Biochemist: The target is a short chain dehydrogenase from Bacillales: MNVQEKVAGKVVVITGGSSGIGKATAIELVKQGANVVINGRREEALAEAAREIDPTGEHVHSVAGDIADPETAGRVIAEGLARFGRIDTLINNAGVFLAKPFTDYSEADFASVMSINVAGFFHVTQSAVTEMLKQGSGHIVNITTSLVDQPIAGVPAVLASLTV

The starting nanobody, numbered sequentially like the target, is: QVQLVESGGGLVQAGDSLRLSCAASGLTSGIDNMGWFRQAPGREREFVASIKVSDGKTYGTDSVKGRFAISRDNAKNTMYLQMNSLKPEDTAVYYCAAVVRLRTGGTKTYWGQGTQVTVSS

Predicted structure:
């Protein structure tokens, strides 16, 4: 099966798409003929990433804001629909961890990390699944970390996927 | 910057028709797509329909398919939503949206203030 045929014309939302794995994924998807919606907190960095992803601007849409905010999560899905008419895949890539030993986490540090990461997943996934159910199709891909038993500052990701 | 003004909302009976308009003004030369969203009380904003400026391709949500038609007058930067066979569940504030290509290479979406549509049974 040709990868380009799998993704051509599809609409992929990527949270945290202004840098790193999210941006690299967006670049490859557009190369393969997909349309992407990216999100990130810093508007200027996001605009720069959008130009790298697709210099023509035809296949990329950017939504600035904190994805843990339900209003931002709603805008990501709404603007993707306005621009491309559907949402086929959500890649939950945005997240944060504190670069310090796990044994030094306070309860406040843990609450902050969990709040950001869980909210950044929940709100946008709820909105995306609502639309995918109307379409009768869709995929959710979650990028996760394997650092639970090996706290190493500044390293990682684990790809997991969920078909709706 | 782009300014969007919706008009044509009102109170109607089930089965009636309405035509919504969205006039775009200001920096309008970069609009790639325009669309309609709606928000009922206590619910999240919902996609209704959109139109791509360059080729007129349209999209619409299933719940309005066959009843609502989106169109655009290219010369006037005005988008229309023809709403036929209205149902009480179509009651909402209807928002116009425009996706604009920025000179910096990205895009931005602009929203109107909304127009109320109320469909009584």
């Amino acid at each position: 099966m040709n990868v380009q045929e799998k993704v051509a014309g599809k609409v992929v939302v990527i949270t945290g798409g202004s840098s790193g794995i999210g941006k690299a994924t967006a670049i490859e998807l557009v190369k393969q003929g997909a349309n992407v919606v990216i999100n990130g907190r810093r508007e200027e960095a996001l605009a720069e990433a959008a130009r790298e992803i697709d210099p023509t601007g035809e296949h990329v849409h950017s939504v600035a804001g904190d994805i843990a905010d339900p209003e931002t999560a709603g805008r990501v899905i709404a603007e993707g629909l306005a621009r491309f008419g559907r949402i086929d895949t959500l890649i939950n890539n945005a997240g944060v961890f504190l670069a310090k030993p796990f044994t030094d986490y306070s309860e406040a540090d843990f609450a902050s990390v969990m709040s950001i990461n869980v909210a950044g997943f929940f709100h946008v996934t709820q909105s995306a699944v609502t639309e995918m159910l109307k379409q009768g199709s869709g995929h959710i891909v979650n990028i996760t970390t394997s650092l639970v038993d090996q706290p190493i500052a500044g390293v990682p990701a684990v790809l997991a996927s969920l078909t709706v | 910057q782009v300014q969007l003004v919706e008009s044509g909302g009102g109170l109607v009976q089930a089965g009636d028709s309405l035509r919504l308009s969205c006039a775009a003004s200001g920096l309008t030369s970069g609009i790639d797509n325009m669309g309609w969203f709606r928000q009922a009380p206590g619910r999240e904003r919902e996609f209704v329909a959109s139109i791509k400026v360059s080729d007129g391709k349209t999209y619409g949500t299933d719940s309005v398919k066959g009843r609502f038609a989106i169109s655009r007058d290219n010369a006037k930067n005005t988008m229309y939503l023809q709403m036929n066979s209205l149902k009480p569940e179509d009651t909402a504030v209807y928002y116009c949206a425009a996706v604009v290509r920025l000179r910096t290479g990205g895009t931005k979406t602009y929203w109107g203030q909304g127009t109320q549509v109320t469909v009584s049974s």

Structural biologist: Every structure and outcome here is computed, and none comes from a binding measurement.

Biochemist: What happens with Y to S at nanobody position 59, together with V to L at 99?

Structural biologist: The candidate ranks better and becomes the parent sequence. In CDR3, V99 touches only the target's H61, while the longer leucine also reaches A82 and R83. In CDR2, Y59 lies against the target's F84 and G85, whereas serine just grazes G85. This comparison alone cannot separate their effects.

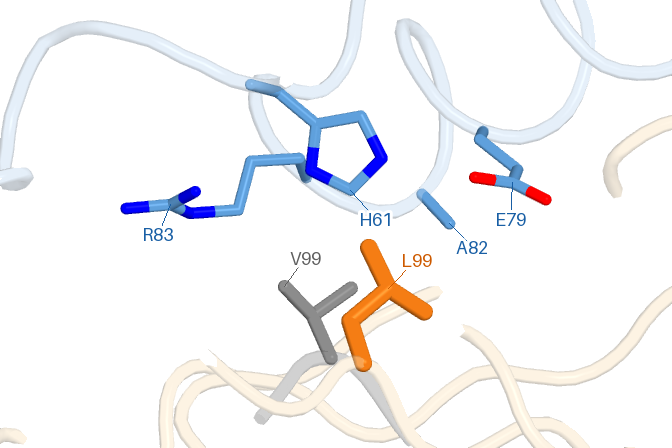
V to L at 99 near target H61, E79, A82 and R83, with the old side chain gray, the new one orange and the target blue. Each close-up shows one of several predicted models, with close polar atoms joined by dashes; the text goes by what most predictions agree on, which may be fewer bonds.

Biochemist: And T to S at 107, in CDR3?

Structural biologist: Computed binding goes up, so serine is carried forward. Threonine already rests against the target's H61 and hydrogen-bonds with S62, backbone included. Serine keeps the backbone bonds, fits against both residues and hydrogen-bonds to H61. Shedding the methyl group probably lets the hydroxyl settle closer.

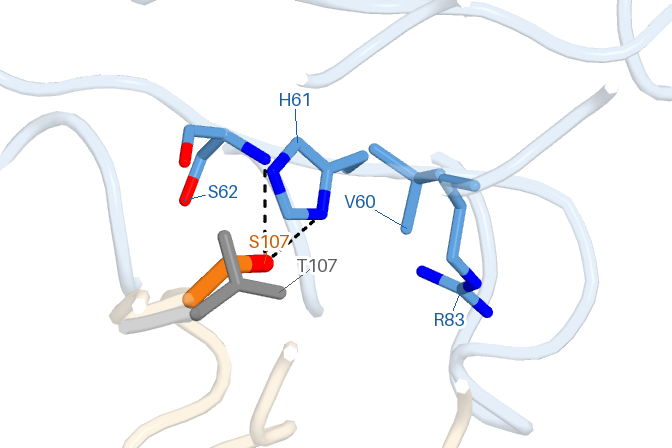
T to S at 107, beside target V60, H61, S62 and R83.

Biochemist: What about its neighbour, G to S at 106?

Structural biologist: That is a predicted loss. Glycine skims the target's A47 and S62, and serine adds only a glancing contact with E43. Elsewhere, nanobody F47 gains contact with target G85, but D32 loses its packing against R83, and N33 its bond to the A82 backbone. Glycine may allow a loop shape that serine strains.

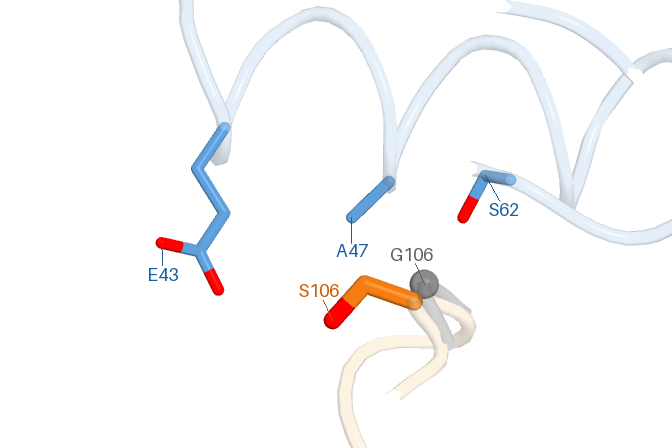
G to S at 106, with target E43, A47 and S62.

Biochemist: How does S to Y at 107 fare?

Structural biologist: It ranks far worse. Serine sits snugly against the target's H61 and S62, but with tyrosine the complex cannot be placed reliably. I infer that the ring is too large for that arrangement.

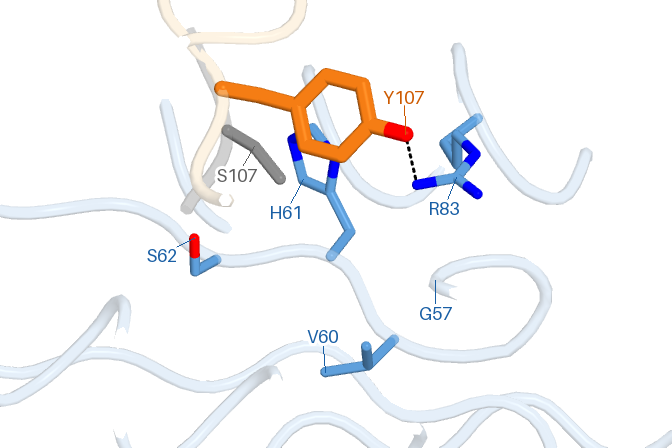
S to Y at 107, near target G57, V60, H61, S62 and R83.

Biochemist: And S to M there?

Structural biologist: Computed binding goes down sharply, with no dependable binding geometry. Methionine is flexible, but it is much longer than serine and lacks the hydroxyl that bonds with the target's H61.

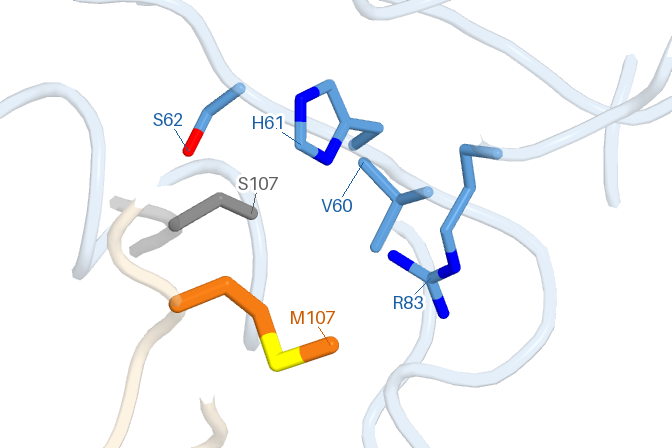
S to M at 107, alongside target V60, H61, S62 and R83.

Biochemist: What does N to D at 33, in CDR1, do?

Structural biologist: It makes a much poorer predicted binder. Asparagine hydrogen-bonds to the target's R83 and to the backbone of A82 and R83; with aspartate, the placement is uncertain. An acid beside arginine sounds attractive, but backbone carbonyls need a hydrogen-bond donor. Losing the amide's donor is a plausible cause.

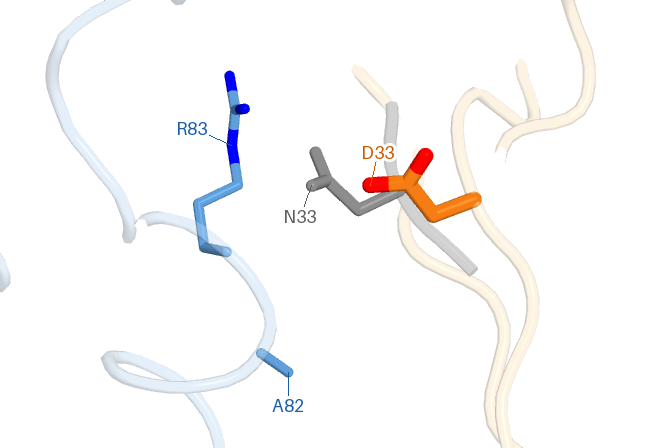
N to D at 33, facing target A82 and R83.

Biochemist: Suppose we take L back to V at 99?

Structural biologist: The modelled interface deteriorates greatly. Valine still meets the target's A82 and R83 but lets go of H61. The nanobody also loses D32's packing against R83, and the contacts of N33 and F47 with A82. This isolates leucine's value, which seems to lie in spanning from H61 to the helix carrying A82 and R83.

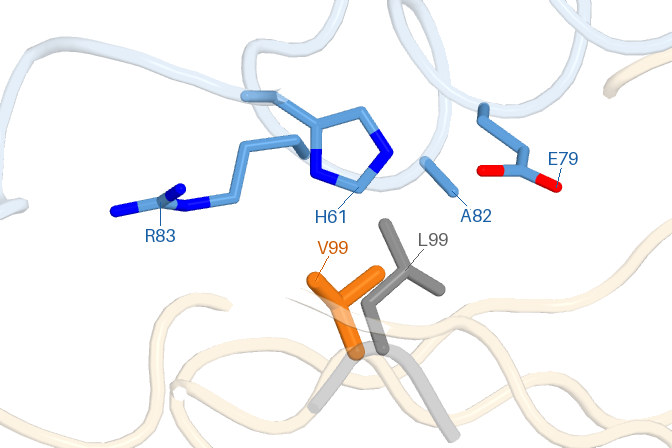
L to V at 99, among target H61, E79, A82 and R83.

Biochemist: What of K to E at 52 in CDR2, with T to H at 104 in CDR3?

Structural biologist: The pair brings a large predicted loss and no trustworthy model of the complex. In the parent sequence, K52 forms a salt bridge with target E58, and T104's backbone bonds to R51. Glutamate could repel E58, and histidine could disturb the loop, but neither can be blamed individually.

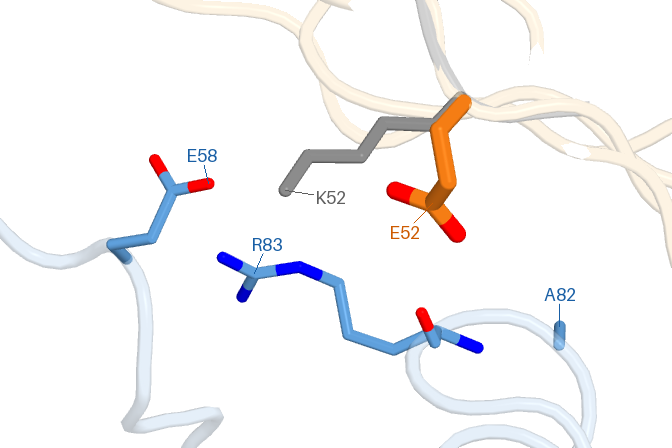
K to E at 52, laid onto the parent's pose, with target E58, A82 and R83.

Biochemist: How about S to Y at 107 combined with T to S at 109?

Structural biologist: This candidate ranks far worse. Tyrosine lies against the target's H61 and R83 and hydrogen-bonds to R83, but the bonds with S62 disappear. S109, like threonine, touches and bonds to target E79. Other contacts shift: nanobody W111 meets A78, for example, while F47 leaves A82. Tyrosine is the likelier cause, since it also fares badly alone.

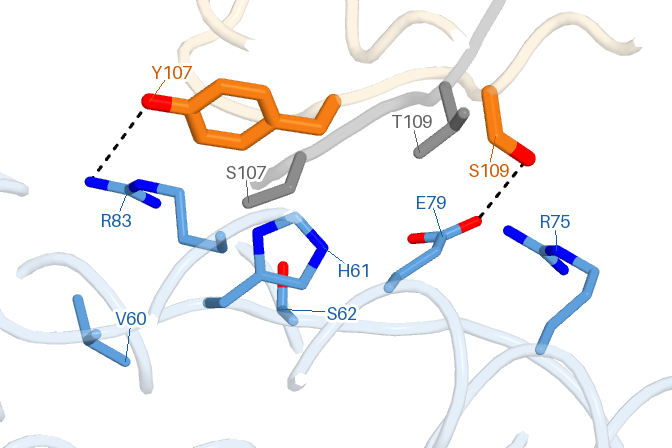
S to Y at 107 and T to S at 109, with target V60, H61, S62, R75, E79 and R83.

Biochemist: And T to Y at 109 by itself?

Structural biologist: Computed binding goes down steeply, and no convincing arrangement emerges. Threonine's hydroxyl bonds to the target's E79 at close range. Tyrosine carries its hydroxyl much farther out, on a ring that probably cannot fit there.

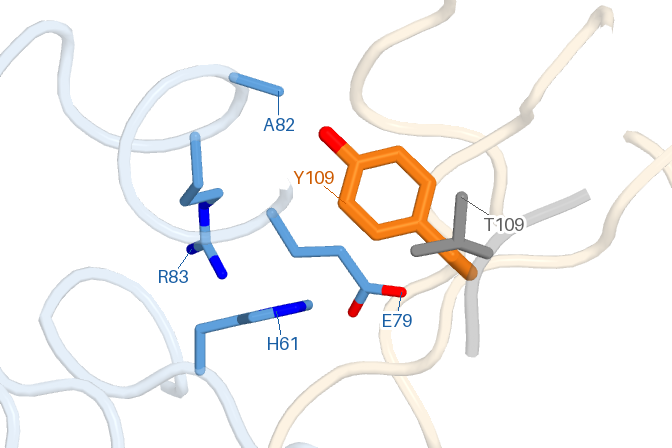
T to Y at 109, near target H61, E79, A82 and R83.

Biochemist: What follows from L to M at 99?

Structural biologist: It is a poorer predicted binder. Methionine keeps leucine's contacts with the target's H61, A82 and R83 and adds E79. New hydrogen bonds link nanobody R101 to T56 and S107 to R83. However, the K52 salt bridge goes, as do N33's bond to A82 and S107's backbone bond to S62. The extra reach may nudge neighbours out of place.

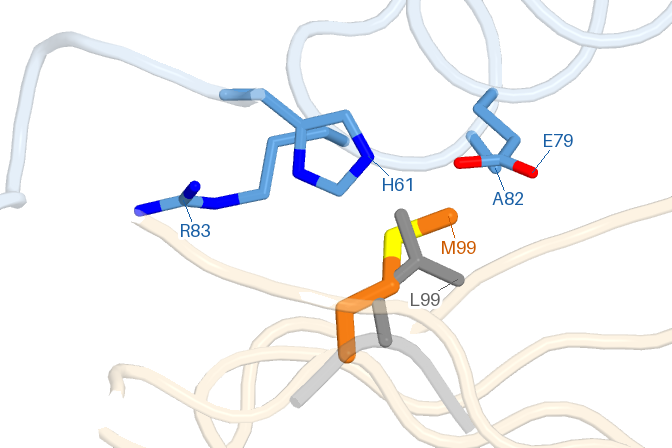
L to M at 99, beside target H61, E79, A82 and R83.

Biochemist: And L to F at that position?

Structural biologist: The modelled interface deteriorates severely. Phenylalanine touches the same target residues as methionine, but nanobody S107 no longer nestles against H61 and S62, and K52 loses E58. The rigid ring may wedge the loop away, so touching more residues need not help.

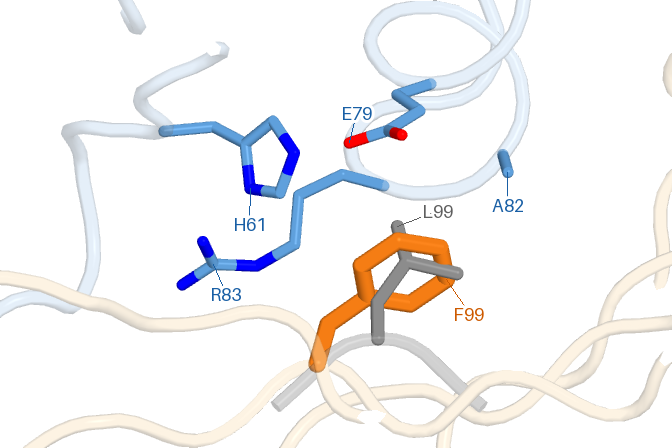
L to F at 99, with target H61, E79, A82 and R83.

Biochemist: How does S to L at 107 compare?

Structural biologist: It ranks much worse, and its position on the target is unresolved. Leucine puts branched, nonpolar bulk where serine hydrogen-bonds with the target's H61 and S62, consistent with a tight, polar site.

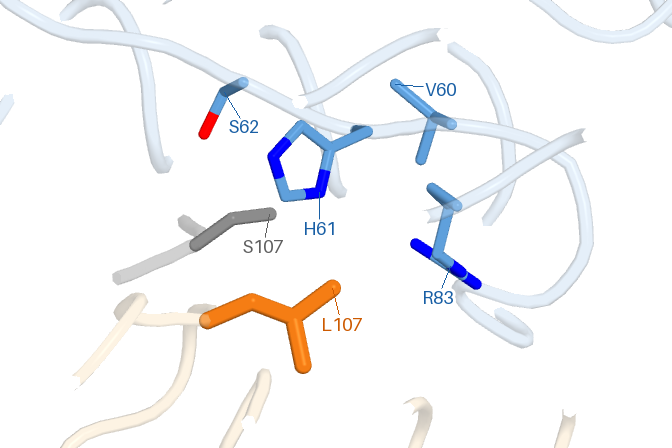
S to L at 107, laid onto the parent's pose, near target V60, H61, S62 and R83.

Biochemist: What about D to Y at 32, in CDR1, plus S to W at 107?

Structural biologist: The predicted loss is large, with no reliable docking arrangement. Tyrosine removes the charge behind D32's salt bridge to target R83, and tryptophan puts the largest side chain beside H61 and S62. Other bulky residues at 107 suggest tryptophan could suffice, so the cost at 32 remains unknown.

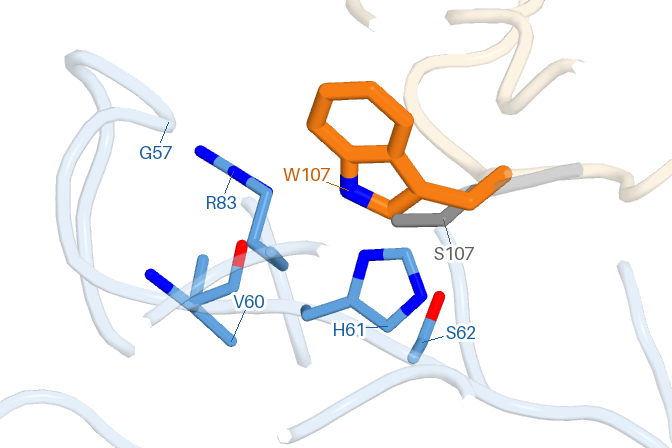
S to W at 107, with target G57, V60, H61, S62 and R83.

Biochemist: And S back to Y at 59?

Structural biologist: Computed binding goes up, and tyrosine is kept. Where serine scarcely reaches the target's G85, the ring covers both F84 and G85, probably burying more nonpolar surface. Nanobody R101 also gains a bond to the target's T56 backbone. The first candidate therefore seems to have improved despite its serine.

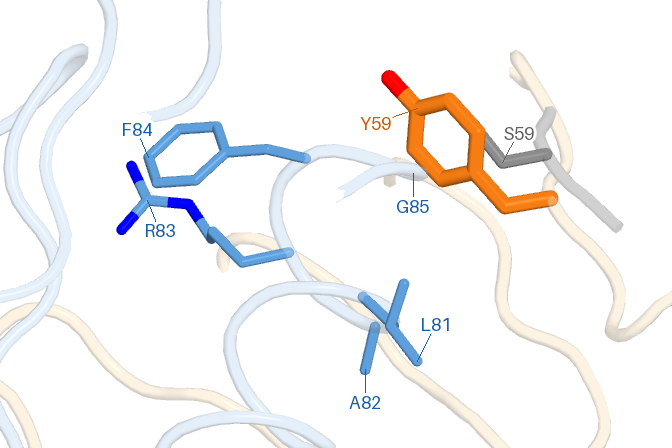
S to Y at 59, near target L81, A82, R83, F84 and G85.

Biochemist: Which design is best overall?

Structural biologist: That one, which ranks far better than the start and has a confidently predicted interface. Its net changes are V to L at 99 and T to S at 107: QVQLVESGGGLVQAGDSLRLSCAASGLTSGIDNMGWFRQAPGREREFVASIKVSDGKTYGTDSVKGRFAISRDNAKNTMYLQMNSLKPEDTAVYYCAALVRLRTGGSKTYWGQGTQVTVSS

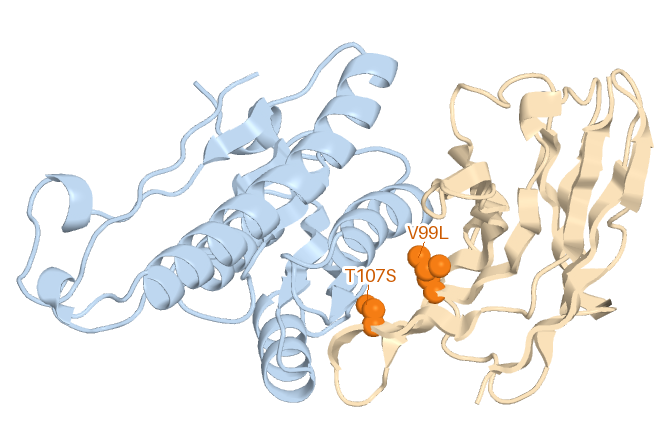
The final complex, with the target pale blue, the nanobody pale orange and side chains differing from the start as orange spheres.

Biochemist: So what does this target want from a binder?

Structural biologist: The predictions favor leucine at 99, spanning the target's H61, A82 and R83, and small, polar serine at 107, against H61 and S62. They favor asparagine at 33 for the backbone of A82 and R83, tyrosine at 59 over F84 and G85, glycine at 106, and compact threonine at 109 for E79.

The model also retains D32's salt bridge to target R83, and the framework's F37 and F47 against target A78, L81 and A82, though no candidate isolates their contributions.

The predictions argue against bulk at 107 or 109, an acid at 33, and valine, methionine or phenylalanine at 99. Extra contacts appear worthwhile only when the surrounding hydrogen bonds and packing survive.